# Fitting an antibody around a helical tyrosine

A tyrosine sits on a helix near the C-terminus of this Desulfovibrio peptidoglycan-binding protein, with alanines and leucines for neighbors. Our starting antibody Fv meets it with its heavy-chain loops. Every structure here, and every rise, fall or tie in affinity, comes from computation rather than experiment.

The target sequence: MDSRSNQSSSAGQSNNLTRNKGAAQQIKEAQRLLTELGYDPGPVDGGYGRRTADAVKTFQRDIGSVQNGEINEELLILMRKASIAYRSLLGSQPKRQ

The starting Fv: VH: EVQLVESGGGLVQPGGSLRLSCEASEITLSRQYMNWVRQAPGKGLEWVSIIDQNGRTNYADSVKGRFTISRDNSKNTMYLQMNSLRAEDTAVYYCARIGPVIGFDFWGQGTLVTVSS VL: QSVLTQPPSVSAAPGQKVTISCSGSSSNIGSNAVSWYQQLPGTAPKLLIYDNNKRPSGIPDRFSGSKSGTSATLGITGLQTGDEADYYCGTVDVSRRAWVFGGGTKLTVL

Co-folded model of the target and the binder:
């Protein structure tokens, strides 16, 4: 199922273009973490488009939060904790020869 | 509504093999951290295995070398191949997702495996 | 036995409060988020608490969680007969590179 970002021009723009759901760097980090956690936010480009909004809302639903699409530090902290835990759980493979 | 449905349980002799399936709906397994968790009759929960979205796997020490987790993305189905079965492998086997909350937020109903002569 | 230690059973009357402890080590509870699961008789487990003290949607606020050092605690207030279940704590253990559960606690509501 194809998704299309309609916000491709928002990445790396002036700070008056960041009035939506967080700073471009926060959006990039959320996109990277959401992809790792199994959501489909679209490309990791810092653009807040429909795919990113939908992925954030789906994540918010899964944690029992209000599905407002808002990327904030509390949400990012949960995403980072999950990323660290999953890397620990999969572990490194033994490097024996 | 997300559903995980296990199948393939049954009675098997020690040393035998069995393959469990977990079919998912309304969730795309290839994007999930999917797991098997088992529970021996009257006992507690024991984590068995995980497969991540890139196909990397890990296993509990008690099953390493005997069990293999795998996924068929075209069927949205996860498997557990169980070889060299022992009596202590007798359990209800659940498929479960570890979600963004670092916890098992979706579970199937379980399928019973009995290993007995 | 279980990597995480829980009391085997607890009991209290309807309307009362209980706590269920979960004791681990620096490689599990001390380093990672704790989750709690309720398993009603004959059913699959259900996530009750995540990230030490947060409730998923649909879990009433009479269920609470906390963590201190290498121990975690589940609290249940206003006990109801429908709360009779087995309760498990769980977390990642970084030294074992595995998910670990407590041995489970049977709650009886008298």
């Amino acid at each position: 199922m194809d998704s299309r970002s309609n916000q491709s021009s928002s990445a790396g723009q002036s700070n008056n273009l960041t009035r939506n759901k967080g700073a471009a760097q926060q959006i990039k980090e959320a996109q990277r973490l959401l992809t790792e956690l199994g959501y489909d936010p679209g490309p990791v480009d810092g653009g807040y488009g429909r795919r990113t909004a939908d992925a954030v809302k789906t994540f918010q639903r899964d944690i029992g939060s209000v599905q407002n699409g808002e990327i904030n530090e509390e949400l990012l902290i949960l995403m980072r904790k999950a990323s660290i835990a999953y890397r620990s759980l999969l572990g490194s493979q033994p490097k024996r020869q | 509504e997300v559903q995980l449905v296990e199948s393939g349980g049954g009675l098997v002799q020690p040393g035998g093999s069995l393959r469990l399936s977990c079919e998912a709906s309304e969730i795309t397994l290839s994007r999930q951290y999917m797991n098997w968790v088992r529970q021996a009759p009257g006992k507690g929960l024991e984590w068995v295995s995980i497969i991540d979205q890139n196909g990397r796997t890990n296993y509990a020490d008690s099953v390493k070398g005997r069990f293999t987790i795998s996924r068929d993305n075209s069927k949205n189905t996860m498997y557990l191949q169980m070889n060299s079965l022992r009596a202590e492998d007798t359990a209800v086997y659940y498929c479960a997702r570890i979600g963004p909350v670092i916890g098992f937020d979706f579970w199937g109903q379980g399928t019973l495996v009995t290993v007995s002569s | 036995q279980s990597v995480l230690t829980q009391p085997p059973s607890v009991s209290a009357a309807p309307g009362q409060k209980v706590t269920i402890s979960c004791s681990g080590s620096s490689s599990n509870i001390g380093s990672n988020a704790v989750s709690w699961y309720q398993q009603l008789p004959g059913t699959a487990p259900k996530l009750l608490i995540y990230d030490n003290n947060k409730r998923p949607s649909g879990i009433p606020d009479r269920f609470s969680g906390s963590k201190s050092g290498t121990s975690a605690t589940l609290g249940i207030t206003g006990l109801q007969t429908g709360d009779e279940a087995d309760y498990y704590c769980g977390t990642v253990d970084v030294s074992r590179r595995a998910w670990v559960f407590g041995g489970g606690t049977k709650l009886t509501v008298l």

Numbering is sequential along each chain. Antibody residues carry VH or VL, and all others, including that tyrosine, Y86, belong to the target. Each mutant is built from and compared with the reference, the best design so far.

## VH D105->S and VL A98->P

Both old residues are peripheral: VH D105 grazes D62, and VL A98 grazes L89. Predicted affinity falls, and we keep the starting design. The proline packs against L89, but the serine finds no partner and VH Y33 loses L90, perhaps because the loops shift.

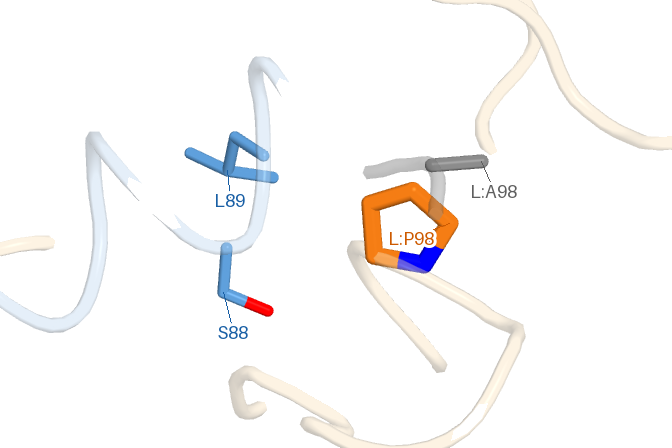
VL A98->P beside target S88 and L89, with the old side chain gray, the new one orange and target residues blue. The close-ups each come from a single predicted structure, whose polar contacts are dashed; a bond that most other predictions lack is treated as absent in the text.

## VH R97->K and VL W99->Y

VH R97 forms a salt bridge with D62, while VL W99 only brushes L89. The pair leaves predicted affinity essentially unchanged, so the reference stays. The tyrosine is just as marginal, and the shorter lysine drops the bridge, which suggests this charge pair is dispensable.

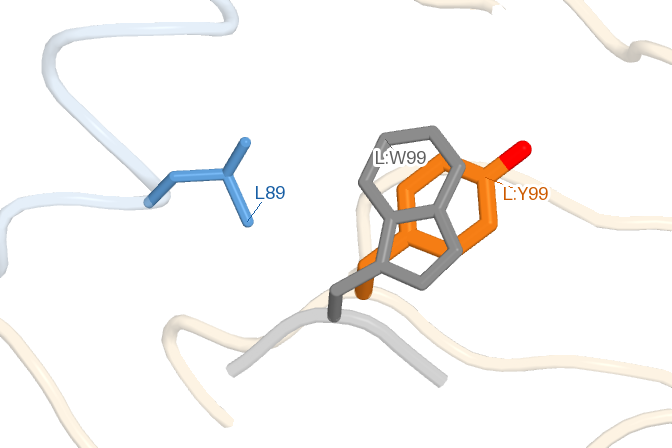
VL W99->Y next to target L89.

## VH Q32->E and VL Y50->S

VH Q32 lies at the edge of G38. VL Y50, a framework residue, rests on I63 and hydrogen-bonds to its backbone. This mutant's predicted affinity falls. Neither replacement holds a contact: serine is probably too short to reach I63, though the added charge could also contribute.

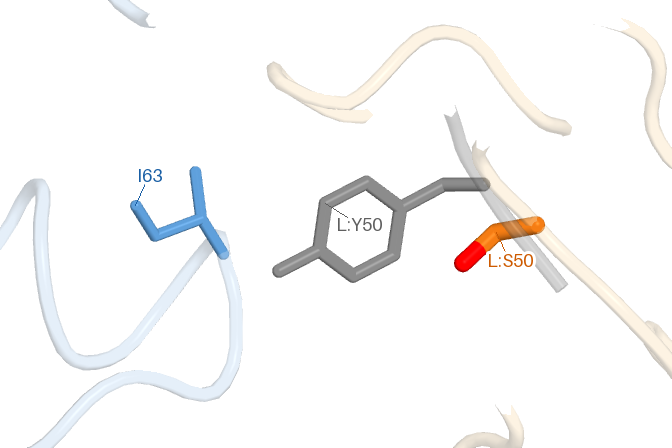
VL Y50->S with target I63.

## VH R56->Y and VH N58->M

In CDR-H2, VH R56 leans on L90 and VH N58 hydrogen-bonds to the L89 backbone. Replacing both lowers predicted affinity. The tyrosine bonds to Q93, but methionine's side chain cannot replace the amide's hydrogen bond, and CDR-H3 loses some packing on Y86 and I63. The new contact apparently fails to cover those losses.

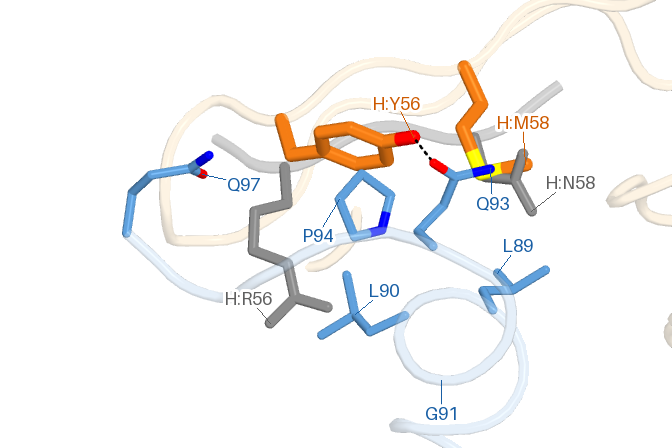
VH R56->Y and VH N58->M among target L89, L90, G91, Q93, P94 and Q97.

## VH I98->L and VL N32->F

VH I98 packs on Y86 and bonds to it through its own backbone, whereas VL N32 has no stable partner. Predicted affinity rises, making this the new reference. Leucine preserves the Y86 contacts, and phenylalanine settles over I84, A85 and S88. Covering that largely nonpolar helix face is the likelier explanation, although neither mutation is tried alone.

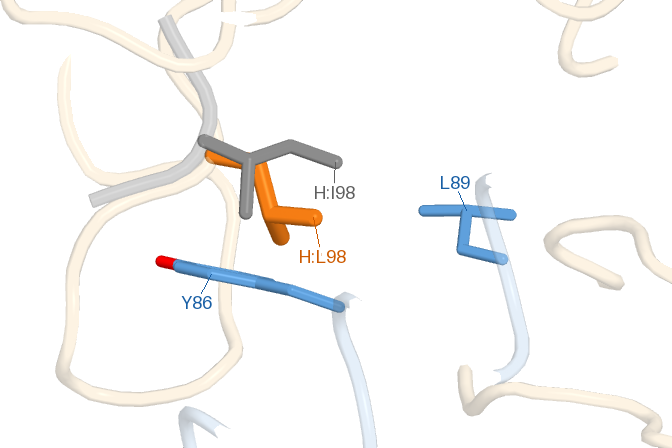
VH I98->L with target Y86 and L89.

## VH N54->S and VL W99->Y

VH N54 makes no lasting contact, and VL W99 still just skims L89. Again predicted affinity rises, and both mutations carry forward. Serine lies against K95 in the target's tail, while the tyrosine stays marginal. Since VL W99->Y appeared earlier in a neutral pair, serine may matter more, but the contacts explain little.

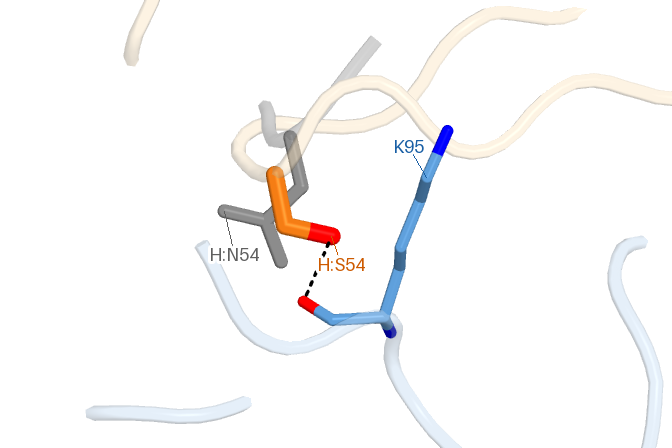
VH N54->S beside target K95.

## VH I50->R and VH R56->K

VH I50 covers L89 and L90, and VH R56 now lies along P94 and K95. Here predicted affinity falls sharply. Arginine reaches the L89 backbone but gives up L90, VH N58 loses its bond to L89, and lysine contacts nothing steadily. A bulky charged group probably suits this leucine patch poorly.

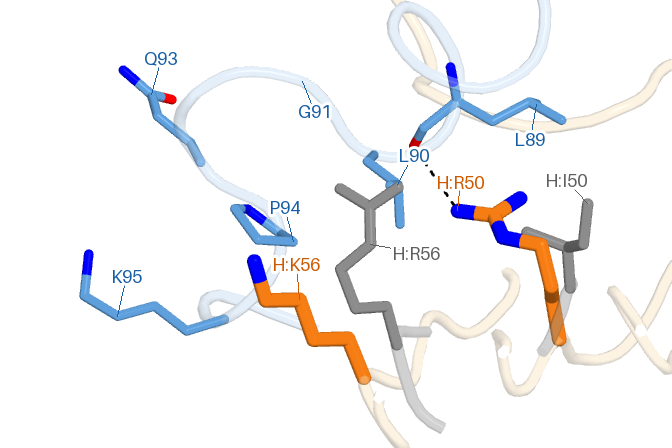
VH I50->R and VH R56->K with target L89, L90, G91, Q93, P94 and K95.

## VH Y33->I and VH S54->Y

VH Y33 spans L37, Y86 and L90 while hydrogen-bonding to the E36 backbone; VH S54 touches K95. The result is a fall in predicted affinity. Isoleucine retains only Y86, and the new tyrosine bonds to the T35 backbone. Y86 trades its hydrogen bonds with VH L98 and VH G99 for ones with CDR-H2, suggesting that the original ring helps hold it in place.

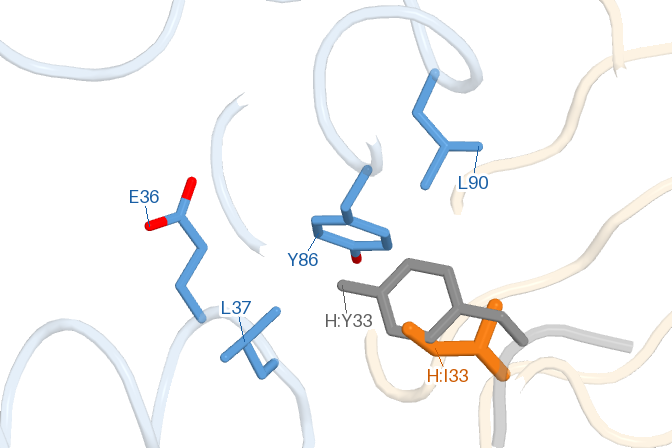
VH Y33->I amid target E36, L37, Y86 and L90.

## VH G55->Y and VL Y99->F

VH G55 is out of steady contact, and VL Y99 sits at the fringe of L89. Predicted affinity holds level, and neither mutation is kept. The new rings merely graze R96 and L89 respectively, so both positions seem too peripheral to matter much.

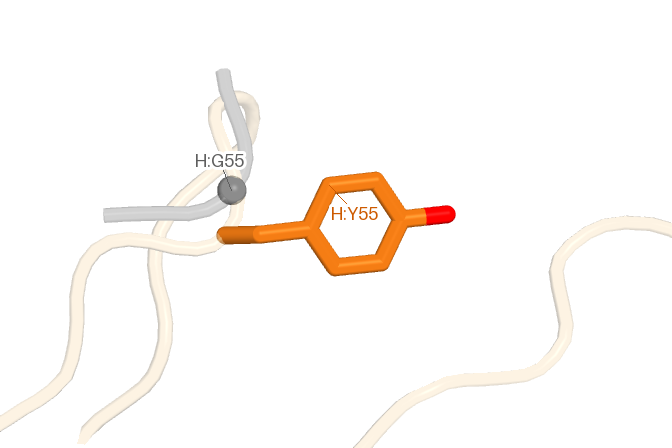
VH G55->Y, with no target residue near enough to draw.

## VH I50->P and VL Y50->F

VH I50 packs on L89 and L90, while VL Y50 only lightly meets I63 and G64 in this reference. With both changed, predicted affinity falls. Phenylalanine remains marginal, proline scarcely reaches the leucines, and VH Y33 loses E36 and L37. Hydrophobicity alone looks insufficient here: proline is short and may distort the strand.

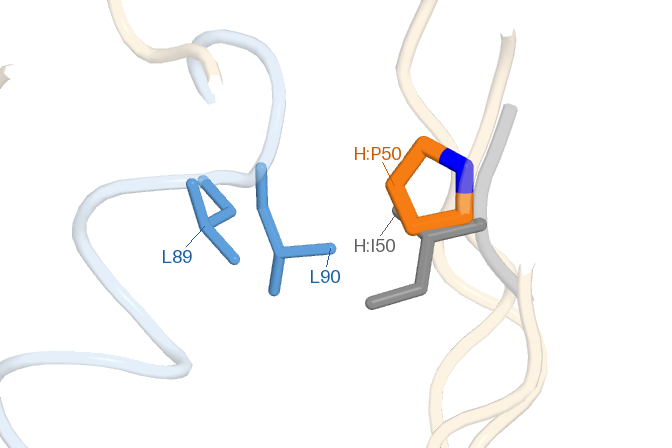
VH I50->P facing target L89 and L90.

## VH S54->V and VL D51->N

VH S54 rests against K95, and VL D51 forms a salt bridge with K81. Predicted affinity falls for this pair. Neither new side chain keeps a partner, and we cannot tell which substitution is responsible.

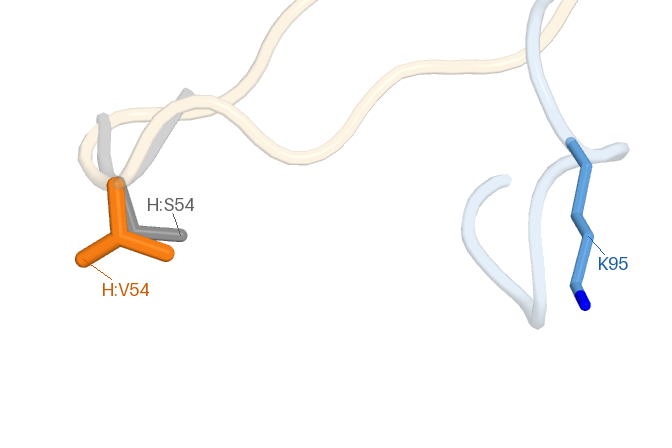
VH S54->V near target K95.

## VH S54->E and VL D51->Q

The same residues change, again starting from their contacts with K95 and K81. This time predicted affinity barely moves, and the reference stands. Glutamate makes no steady contact, and glutamine just brushes I63 and L78. Both lysine contacts vanish here too, so their loss alone cannot explain the previous mutant.

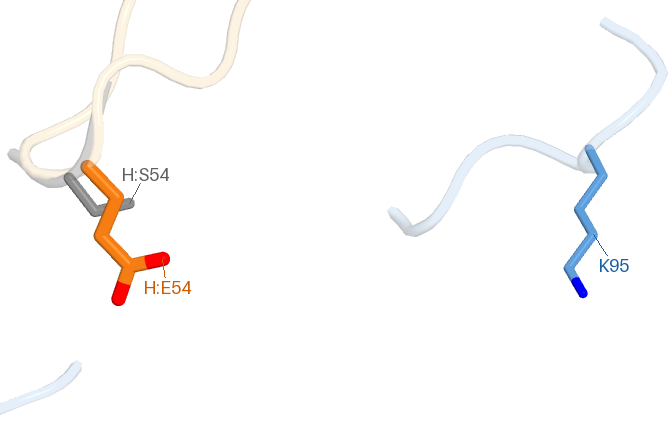
VH S54->E near target K95.

## VH Q53->L and VL R97->N

VH Q53 hydrogen-bonds to the E36 backbone and touches G38, while VL R97 hovers loosely over S88 through G91. Predicted affinity rises, and this becomes the reference. Leucine trades the hydrogen bond for packing on E36 and G38. Asparagine bonds to the S88 backbone and lies against G91, plausibly because a short amide fits the helix end better than a flexible arginine. Either mutation could account for the gain.

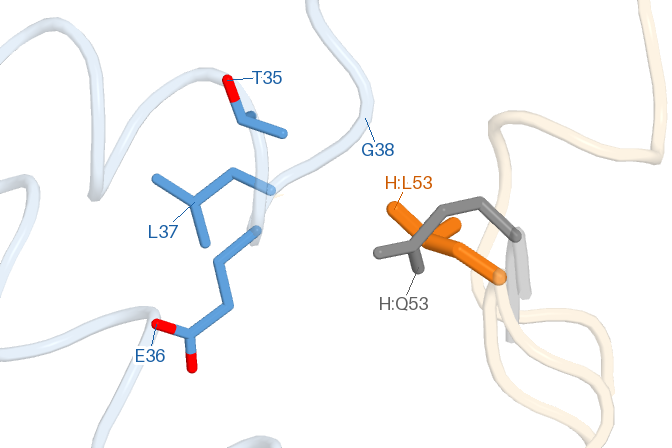
VH Q53->L beside target T35, E36, L37 and G38.

## VH Y33->H and VH I102->A

VH Y33 still links E36, L37, Y86 and L90, and VH I102 covers A82, A85 and Y86. Predicted affinity falls a long way. Histidine keeps L37 and Y86 but loses L90 and the E36 hydrogen bond, while alanine hardly reaches the helix. Shrinking both side chains probably leaves gaps around Y86.

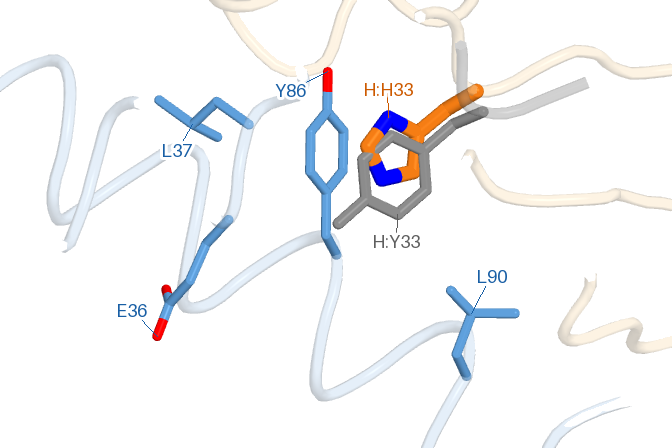
VH Y33->H with target E36, L37, Y86 and L90.

## VH P100->W and VH I102->L

VH P100 nestles against F59, D62 and I63, near where VH I102 meets A82, A85 and Y86. This combination brings a large fall in predicted affinity. Tryptophan adds L37 and A82, yet leucine loses A82, VH V101 loses I63 and VH Y33 loses L37. The big ring may crowd its neighbors, and removing proline may loosen the loop.

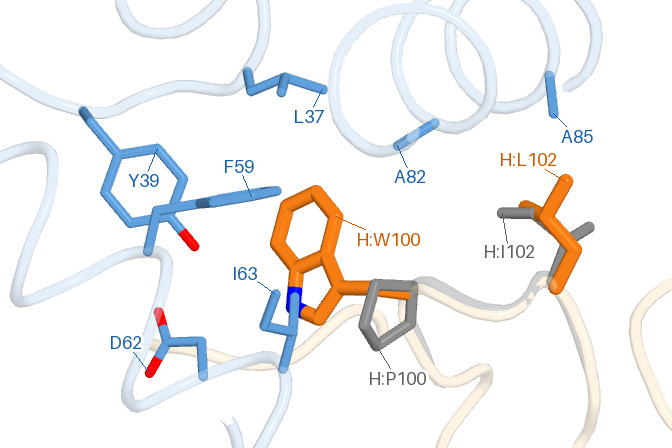
VH P100->W and VH I102->L, with the old binder overlaid on the new pose, among target L37, Y39, F59, D62, I63, A82 and A85.

## What this target wants

The best design combines VH Q53->L, N54->S and I98->L with VL N32->F, R97->N and W99->Y. Its predicted affinity is far above the start's, and its interface is modelled with confidence.

The final Fv: VH: EVQLVESGGGLVQPGGSLRLSCEASEITLSRQYMNWVRQAPGKGLEWVSIIDLSGRTNYADSVKGRFTISRDNSKNTMYLQMNSLRAEDTAVYYCARLGPVIGFDFWGQGTLVTVSS VL: QSVLTQPPSVSAAPGQKVTISCSGSSSNIGSFAVSWYQQLPGTAPKLLIYDNNKRPSGIPDRFSGSKSGTSATLGITGLQTGDEADYYCGTVDVSRNAYVFGGGTKLTVL

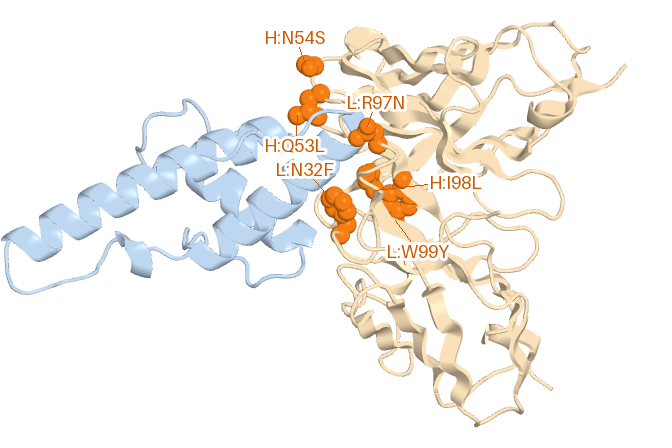
The final complex, target pale blue and antibody pale orange, with mutated side chains as orange spheres.

The predictions favor close nonpolar packing around Y86. That means tyrosine at VH 33, also bonded to the E36 backbone, leucine at VH 98 and isoleucine at VH 102, with the VH L98 and VH G99 backbones hydrogen-bonding to Y86. Nearby, VH I50 covers L89 and L90, compact VH P100 meets F59 and I63, and VL Y50 also holds I63.

At the edges, the favored design places an aromatic at VL 32 over I84, A85 and S88, and a leucine at VH 53 against E36 and G38. Short amides at VH 58 and VL 97 bond to the target's backbone near the helix end. The salt bridges to D62 and K81 appear optional.

Because every mutation comes with a partner, the cautions are inferences. The predictions argue against charge or proline at VH 50, smaller side chains at VH 33 and VH 102, and extra bulk at VH 100. A new contact seems worthwhile only if the packing around Y86 survives it.